Shaping a nanobody against an XRE family regulator

An arginine on a helix of the target stood out in the starting model, where two of the nanobody's loops converged on it. The target was an XRE family transcriptional regulator from Comamonas terrigena, or possibly one domain of it. All the structures and outcomes described here were computed, and none was measured at the bench.

Target sequence: MAAVPKVKPNPEVVLSKATLNAAMQLGLNNAELAKVLGISEPSISRIASGSRHIDPHSREGQTALILVRIFRALDLLVGGDSSARNAWMTSHNKVIASVPKAAIQTVPGLVHTIDYLDGMKGAA

Starting nanobody: QVQLQESGGGVVGPGGSLRLACAFSGRTSRLVEEAWFRQTPGEERDFVAAIIVFGDDTSYGDFVEGRFTITRDNAKNTVNLQMNFLKPEDTADYYCAAGDSFSRLDSYAYWGQGTQVTVSS

Backbone model:
Amino acid sequence: MAAVPKVKPNPEVVLSKATLNAAMQLGLNNAELAKVLGISEPSISRIASGSRHIDPHSREGQTALILVRIFRALDLLVGGDSSARNAWMTSHNKVIASVPKAAIQTVPGLVHTIDYLDGMKGAA
Amino acid sequence: QVQLQESGGGVVGPGGSLRLACAFSGRTSRLVEEAWFRQTPGEERDFVAAIIVFGDDTSYGDFVEGRFTITRDNAKNTVNLQMNFLKPEDTADYYCAAGDSFSRLDSYAYWGQGTQVTVSS
């Protein structure tokens, strides 16, 4: 490493903020986000208020990481168009064999969704 | 596989401004942090600025003293460094960098080739 970065941000705080933003942008309510992460709705409320943070090494942290990647991949695909993003999340997808918003509420569906989106970007 | 390409370097007089851009391509959905560094001959790279993808968390090296601003254009998938009030001490090769781990923030796996900024009287 040629330089010492000035800031060492807290990974739990950063992941928590990224996760809440991804959920909002993907149109997930608290009940849906709770199902994605495999935690309770009160836990989502504590994360939203800042009284709890998501540990990147935990099970819910691993699913949160995938959710953030799904949002990023989809947003890049639609060029930041929020209407197109919402339509994709709520429309039946033949390859996923489900509505993506519902599919991501299970671990197999969450993983399948990010694999699908990464495949659409192609190798680069 | 993520590719980074800097642009916007050049020669400017003291007090002038330049805007650097870093374009990201490839599998960029996994990026979580993007940054600028600079290097002068015979010295270590210095941290200039960083931004967390999503949100508005930014950080700057002490020498910036409010003169530079890092921003991200999500639609163009670029990160920009607006440099104002440039000094001869800002002369350096400027590199963009990116990391792909929330668990290892400030750890950058991907680097650009650099763009030269020269501030001369």
């Amino acid at each position: 490493m040629a330089a010492v970065p000035k800031v060492k941000p807290n990974p739990e705080v950063v992941l928590s903020k990224a996760t809440l933003n991804a959920a909002m942008q993907l149109g997930l309510n608290n009940a849906e986000l709770a199902k994605v992460l495999g935690i309770s709705e009160p836990s989502i409320s504590r994360i939203a208020s800042g009284s709890r943070h998501i540990d990147p090494h935990s099970r819910e942290g691993q699913t949160a990481l995938i959710l953030v990647r799904i949002f990023r991949a989809l947003d890049l695909l639609v060029g930041g168009d929020s209407s197109a993003r919402n339509a994709w999340m709520t429309s039946h997808n033949k390859v996923i064999a489900s509505v993506p918003k519902a599919a991501i509420q299970t671990v197999p569906g969450l993983v399948h969704t990010i694999d699908y989106l990464d495949g659409m970007k192609g190798a680069a | 596989q993520v590719q980074l390409q800097e642009s916007g370097g050049g020669v400017v007089g003291p007090g002038g401004s330049l805007r650097l851009a870093c374009a990201f391509s490839g599998r960029t959905s996994r990026l979580v942090e993007e940054a600028w560094f600079r290097q002068t001959p015979g010295e270590e790279r210095d941290f200039v600025a960083a931004i967390i993808v999503f949100g508005d968390d930014t950080s700057y090296g002490d020498f910036v003293e409010g003169r530079f601003t890092i921003t991200r254009d999500n639609a163009k998938n670029t990160v920009n460094l607006q440099m104002n009030f440039l000094k001869p001490e800002d002369t350096a090769d400027y590199y963009c960098a990116a990391g792909d781990s929330f668990s290892r923030l400030d750890s950058y796996a991907y680097w650009g080739q650099g763009t030269q900024v020269t501030v001369s009287s």

That arginine was R72, counting sequentially along each chain rather than by an antibody scheme. The nanobody's CDR1 loop lay by target R72, A73 and D118, CDR2 by K17, A18, V68 and R72, and CDR3 on a hydrophobic patch around V14 and L65. Each mutant was compared with the parent sequence, meaning the best design up to that point.

1. We begin with F to L at position 54 and F to V at position 102. In CDR2, F54 had touched target A18, V68 and R72, while F102 in CDR3 had covered V14, L15, A18, L65 and V68. The calculation disfavored the pair and gave no reliable binding pose. Lost hydrophobic bulk may have mattered, but neither substitution could be blamed alone.

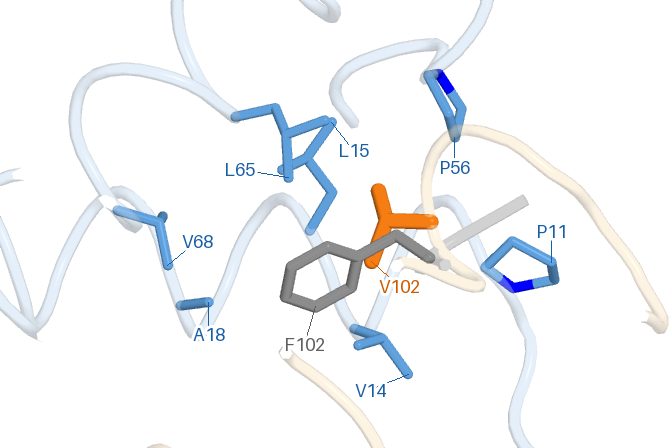
F to V at position 102 is shown near target V14, L15 and L65, with the old side chain gray, the new one orange and target residues blue. Dashes in these pictures mark polar contacts in a single prediction; the text goes by what most predictions agree on, which may be fewer bonds.

2. Next came V to Q at position 53, where the CDR2 valine had rested against target R72. This mutant was disfavored and could not be placed with confidence. A longer, polar side chain perhaps fitted poorly against the arginine's hydrocarbon stem.

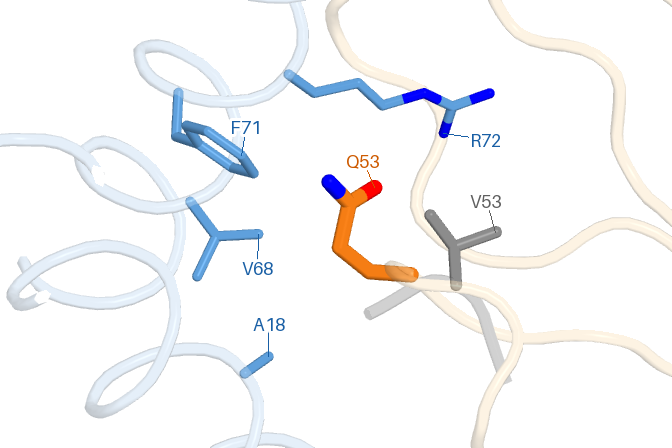
V to Q at position 53 is shown with target V68, F71 and R72.

3. This mutant combined S to Y at position 29 and R to K at position 30, in CDR1, with D to R at position 106, in CDR3. The serine had touched target R72 and A73 and hydrogen-bonded to D118; the arginine had only grazed R69, and the aspartate M1 and K8. The calculation strongly favored the combination, which became the parent sequence. Y29 kept the serine's contacts and extended its packing to target R69, I114 and D118. K30 settled against target R69, and R106 along P5, K8 and P9. Elsewhere, binder R27 reached target D118, and binder F47 left K6. Broader packing plausibly explained the gain, though the credit could not be divided here.

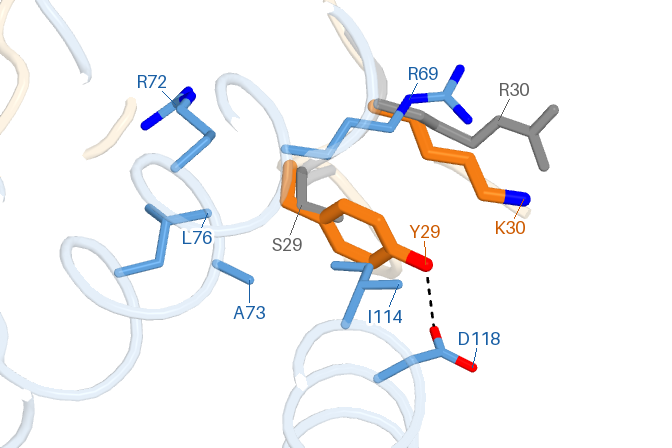
S to Y at position 29 and R to K at position 30 are shown with target R69, R72, I114 and D118.

4. Y to F at position 29 removed just the hydroxyl from a ring that lay among target R69, R72, A73 and I114 and hydrogen-bonded to D118. The result was strongly disfavored. Phenylalanine kept the same neighbors but lost the hydrogen bond, and binder R27 also left D118. The hydroxyl therefore seemed to supply something that packing alone could not.

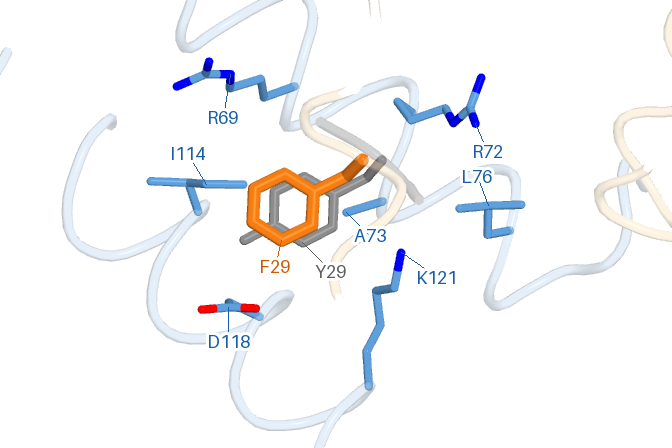
Y to F at position 29 is shown with target R72, I114 and D118.

5. Y to E at position 29 came with F to I at position 102, replacing the rings beside target D118 and on the V14 patch. The calculation disfavored this mutant. E29 made a salt bridge to target K121, and CDR1 gained backbone hydrogen bonds to R72 and K121, but packing on R69, I114 and D118 was lost. I102 touched target V14, P56 and L65, giving up L15 and A18. Thinner packing and an acid close to D118 probably outweighed the new bonds.

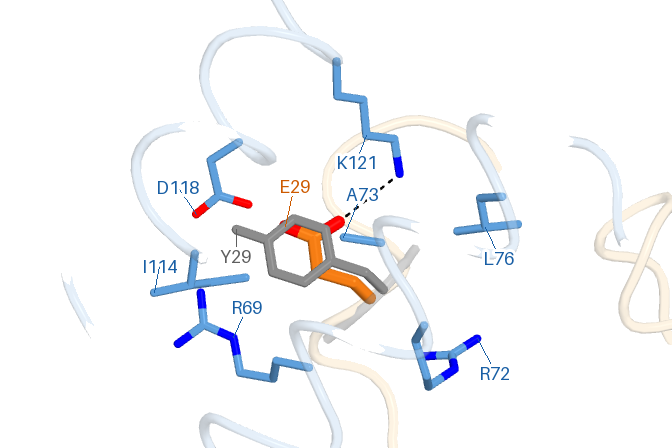
Y to E at position 29 is shown with target R72, D118 and K121.

6. R to D at position 106 restored the original residue where arginine had stretched along target P5, K8 and P9. The reversal was disfavored. Aspartate formed a salt bridge with K8 but lost the prolines, and binder R27 slipped off target D118. On this target loop, a long side chain apparently counted for more than a complementary charge.

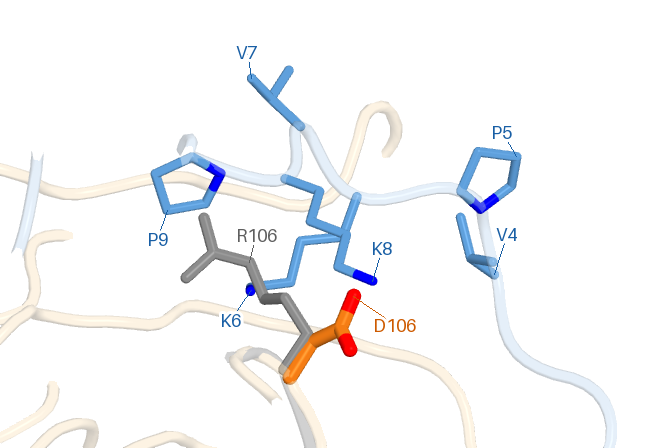
R to D at position 106 is shown with target P5, K8 and P9.

7. F to V at position 54 shrank a side chain that, in this parent sequence, touched target A18 and V68. The calculation favored it, and it was carried forward. Valine kept those contacts and added N21, F71 and R72, although binder K30 and L105 lost their contacts with target R69 and P11. The compact, branched residue probably sat more snugly between the helices.

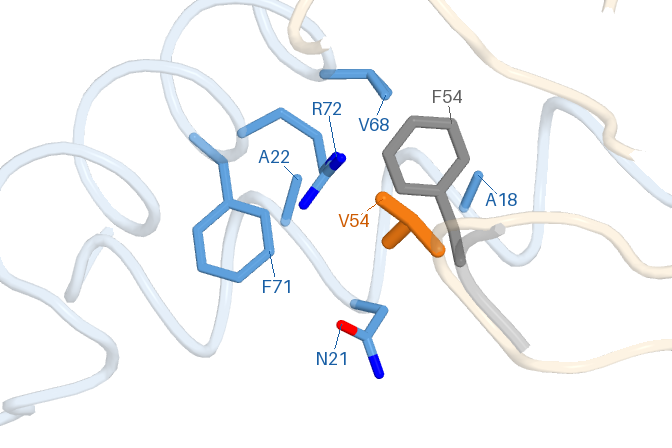
F to V at position 54 is shown with target A18, N21, V68 and F71.

8. In CDR3, S to V at position 103 replaced a serine that had merely brushed target P11. This substitution was favored and joined the parent sequence. Valine reached target P56 and H57, while binder K30 regained R69. A little extra nonpolar surface seemed to engage a neighboring loop of the target.

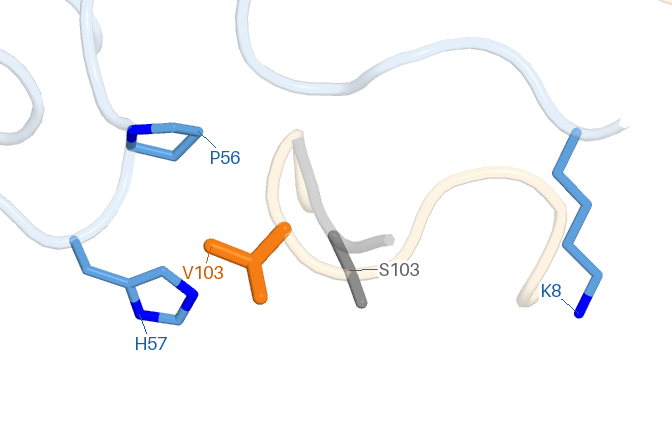
S to V at position 103 is shown with target K8, P56 and H57.

9. D to G at position 57 accompanied F to Y at position 102. The CDR2 aspartate had formed a salt bridge with target K17, and the phenylalanine had covered the V14 patch. Favored by the calculation, both substitutions were kept. G57 made no lasting contact, but binder D56 took over the bridge to K17. Y102 held target V14, L15, A18 and L65 and lost V68. These contacts did not readily explain the gain.

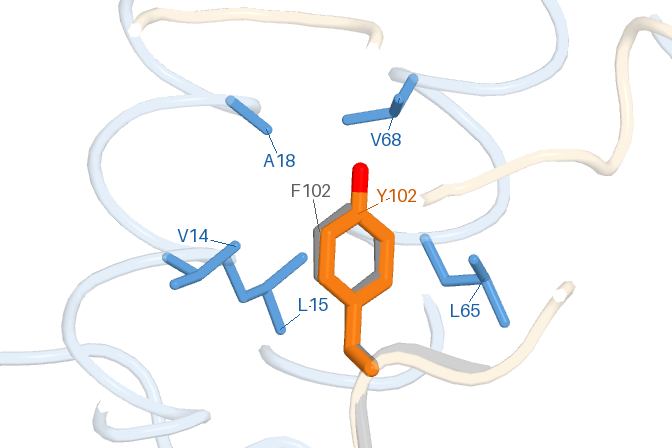
F to Y at position 102 is shown with target V14, L15, A18 and L65.

10. Y to E at position 29 now appeared alone, removing the ring that spanned target R69 to I114 and bonded to D118. The calculation strongly disfavored it, and no dependable pose emerged. Loss of the ring and repulsion from D118 were the likely causes.

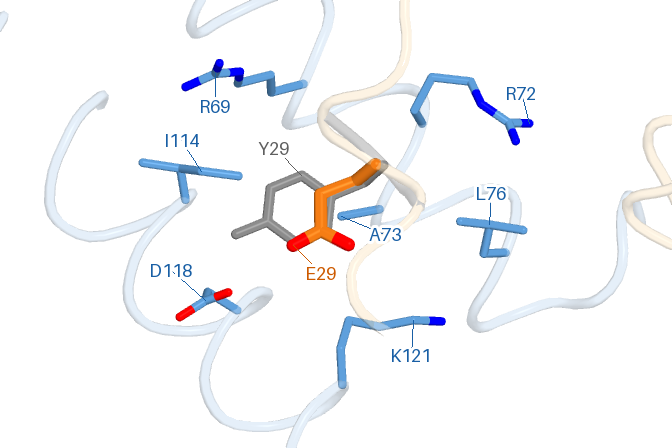
Y to E at position 29 is overlaid on the parent's pose, near target R72, D118 and K121.

11. R to D at position 106 recurred in the updated parent sequence, where arginine still lay along target P5, K8 and P9. It was again disfavored. Aspartate touched only K8, this time without a salt bridge, supporting the idea that reach mattered here.

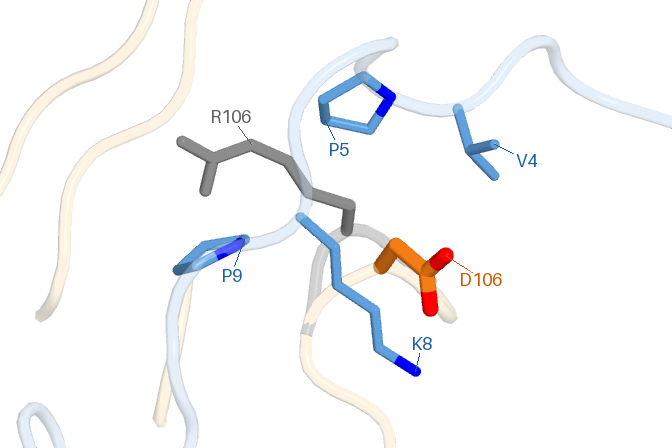
R to D at position 106 is shown with target V4, P5, K8 and P9.

12. Y to S at position 29 was paired with D to N at position 56. The tyrosine had packed around target R72 and bonded to D118, and the aspartate had paired with K17. This mutant was strongly disfavored, with no trustworthy placement on the target. The missing ring, the missing charge or both could have been responsible.

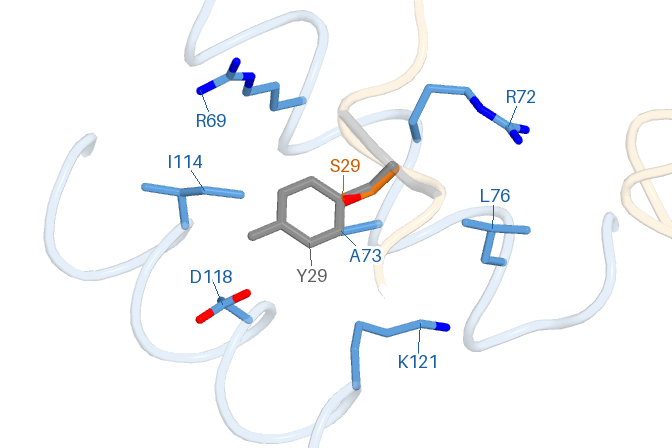
Y to S at position 29 is overlaid on the parent's pose, near target R72, A73 and D118.

13. Y to H at position 29, K to R at position 30 and L to V at position 105 came together. The tyrosine had occupied its site beside target D118, the lysine had leaned on R69, and the CDR3 leucine had touched P9, P11 and V14. The calculation disfavored the set by a wide margin and left the pose uncertain. Losing tyrosine was a plausible cause, but its effect was not isolated.

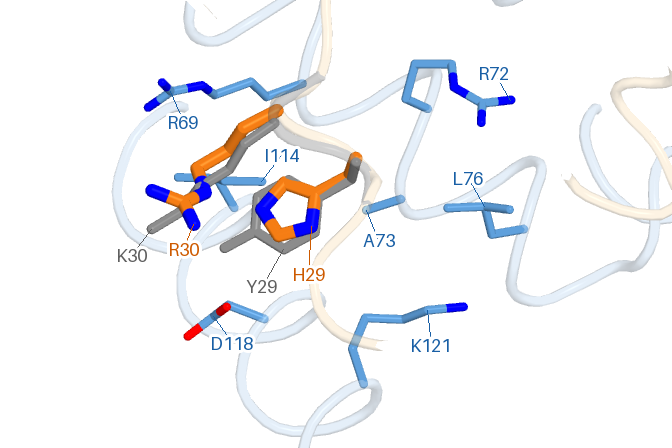
Y to H at position 29 and K to R at position 30 are overlaid on the parent's pose, near target R69 and D118.

14. G to Y at position 55 came with R to I at position 106. The CDR2 glycine had scarcely met target K17 and N21, while the arginine had lined P5, K8 and P9. The pair was strongly disfavored. I106 kept those loop contacts and added V4, Y55 touched target V14 and K17, and binder R27 and I52 gained packing on D118 and P9. However, binder V54 lost target N21 and F71, and the bridge from binder D56 to K17 broke. The new ring may have displaced CDR2, though isoleucine could also have contributed.

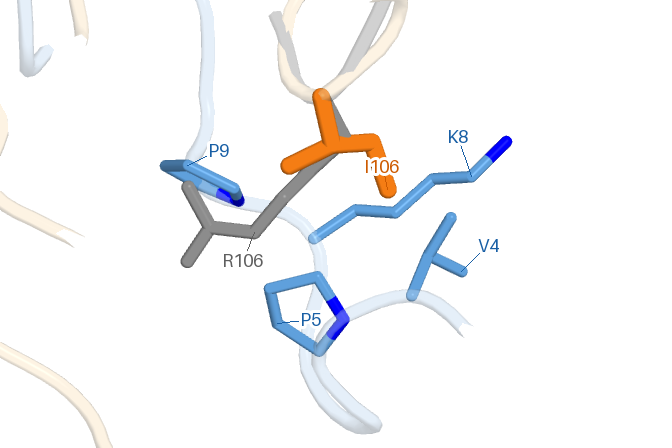
R to I at position 106 is shown with target V4, P5, K8 and P9.

15. V to F at position 54 put the original ring back where valine had nestled among target A18, N21, V68, F71 and R72. The calculation strongly disfavored it. Phenylalanine lost N21, and binder V53 came away from target R72, suggesting that the ring crowded this spot.

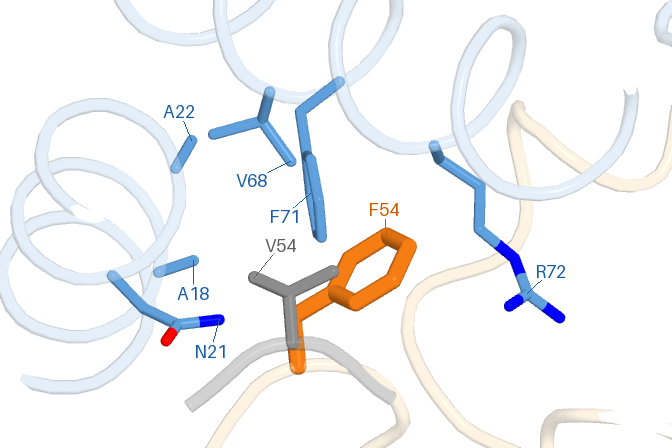
V to F at position 54 is shown with target A18, N21, F71 and R72.

16. I to K at position 52 replaced a CDR2 isoleucine that had rested on target V14. The mutant was strongly disfavored and yielded no convincing pose. Burying a charge against that hydrophobic surface was probably costly.

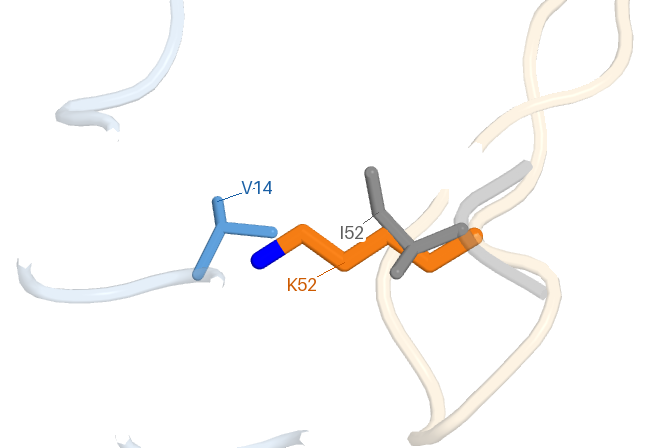
I to K at position 52 is overlaid on the parent's pose, beside target V14.

The best design overall was the ninth mutant, which the calculation strongly favored over the starting nanobody. It carried the new residues Y29, K30, V54, G57, Y102, V103 and R106.

Final sequence: QVQLQESGGGVVGPGGSLRLACAFSGRTYKLVEEAWFRQTPGEERDFVAAIIVVGDGTSYGDFVEGRFTITRDNAKNTVNLQMNFLKPEDTADYYCAAGDSYVRLRSYAYWGQGTQVTVSS

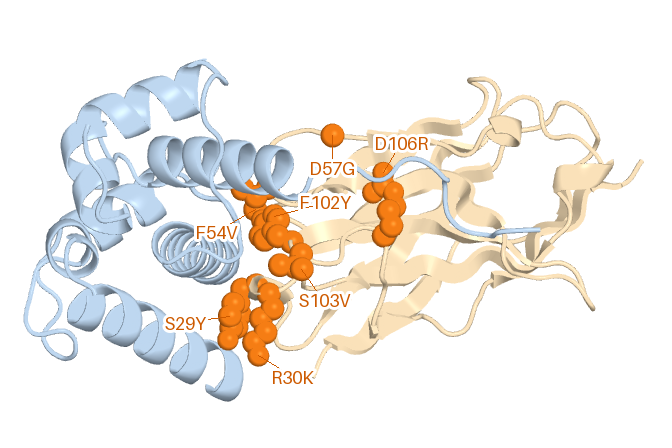
The whole final complex is shown with the target pale blue, the binder pale orange and the side chains that differ from the start as orange spheres.

So what did this target want from a binder? Most clearly, the predictions favored tyrosine at position 29, with its ring among target R69, R72, A73 and I114 and its hydroxyl bonded to D118. In CDR2 they favored aliphatic side chains at positions 52 to 54, including a compact valine at 54, and the best model had an acid at 56 facing target K17. In CDR3 they favored valine at 103 and a long arginine at 106 along target P5, K8 and P9. An aromatic ring at 102 and leucine at 105 covered the surface around target V14, although neither was varied alone.

The predictions argued against losing the hydroxyl at 29, placing an acid at 29 or 106, putting lysine at 52 or glutamine at 53, and adding a bulky ring at 54 or possibly 55. A new salt bridge or extra contacts did not rescue a mutant that lost packing at 29, 54 or 106.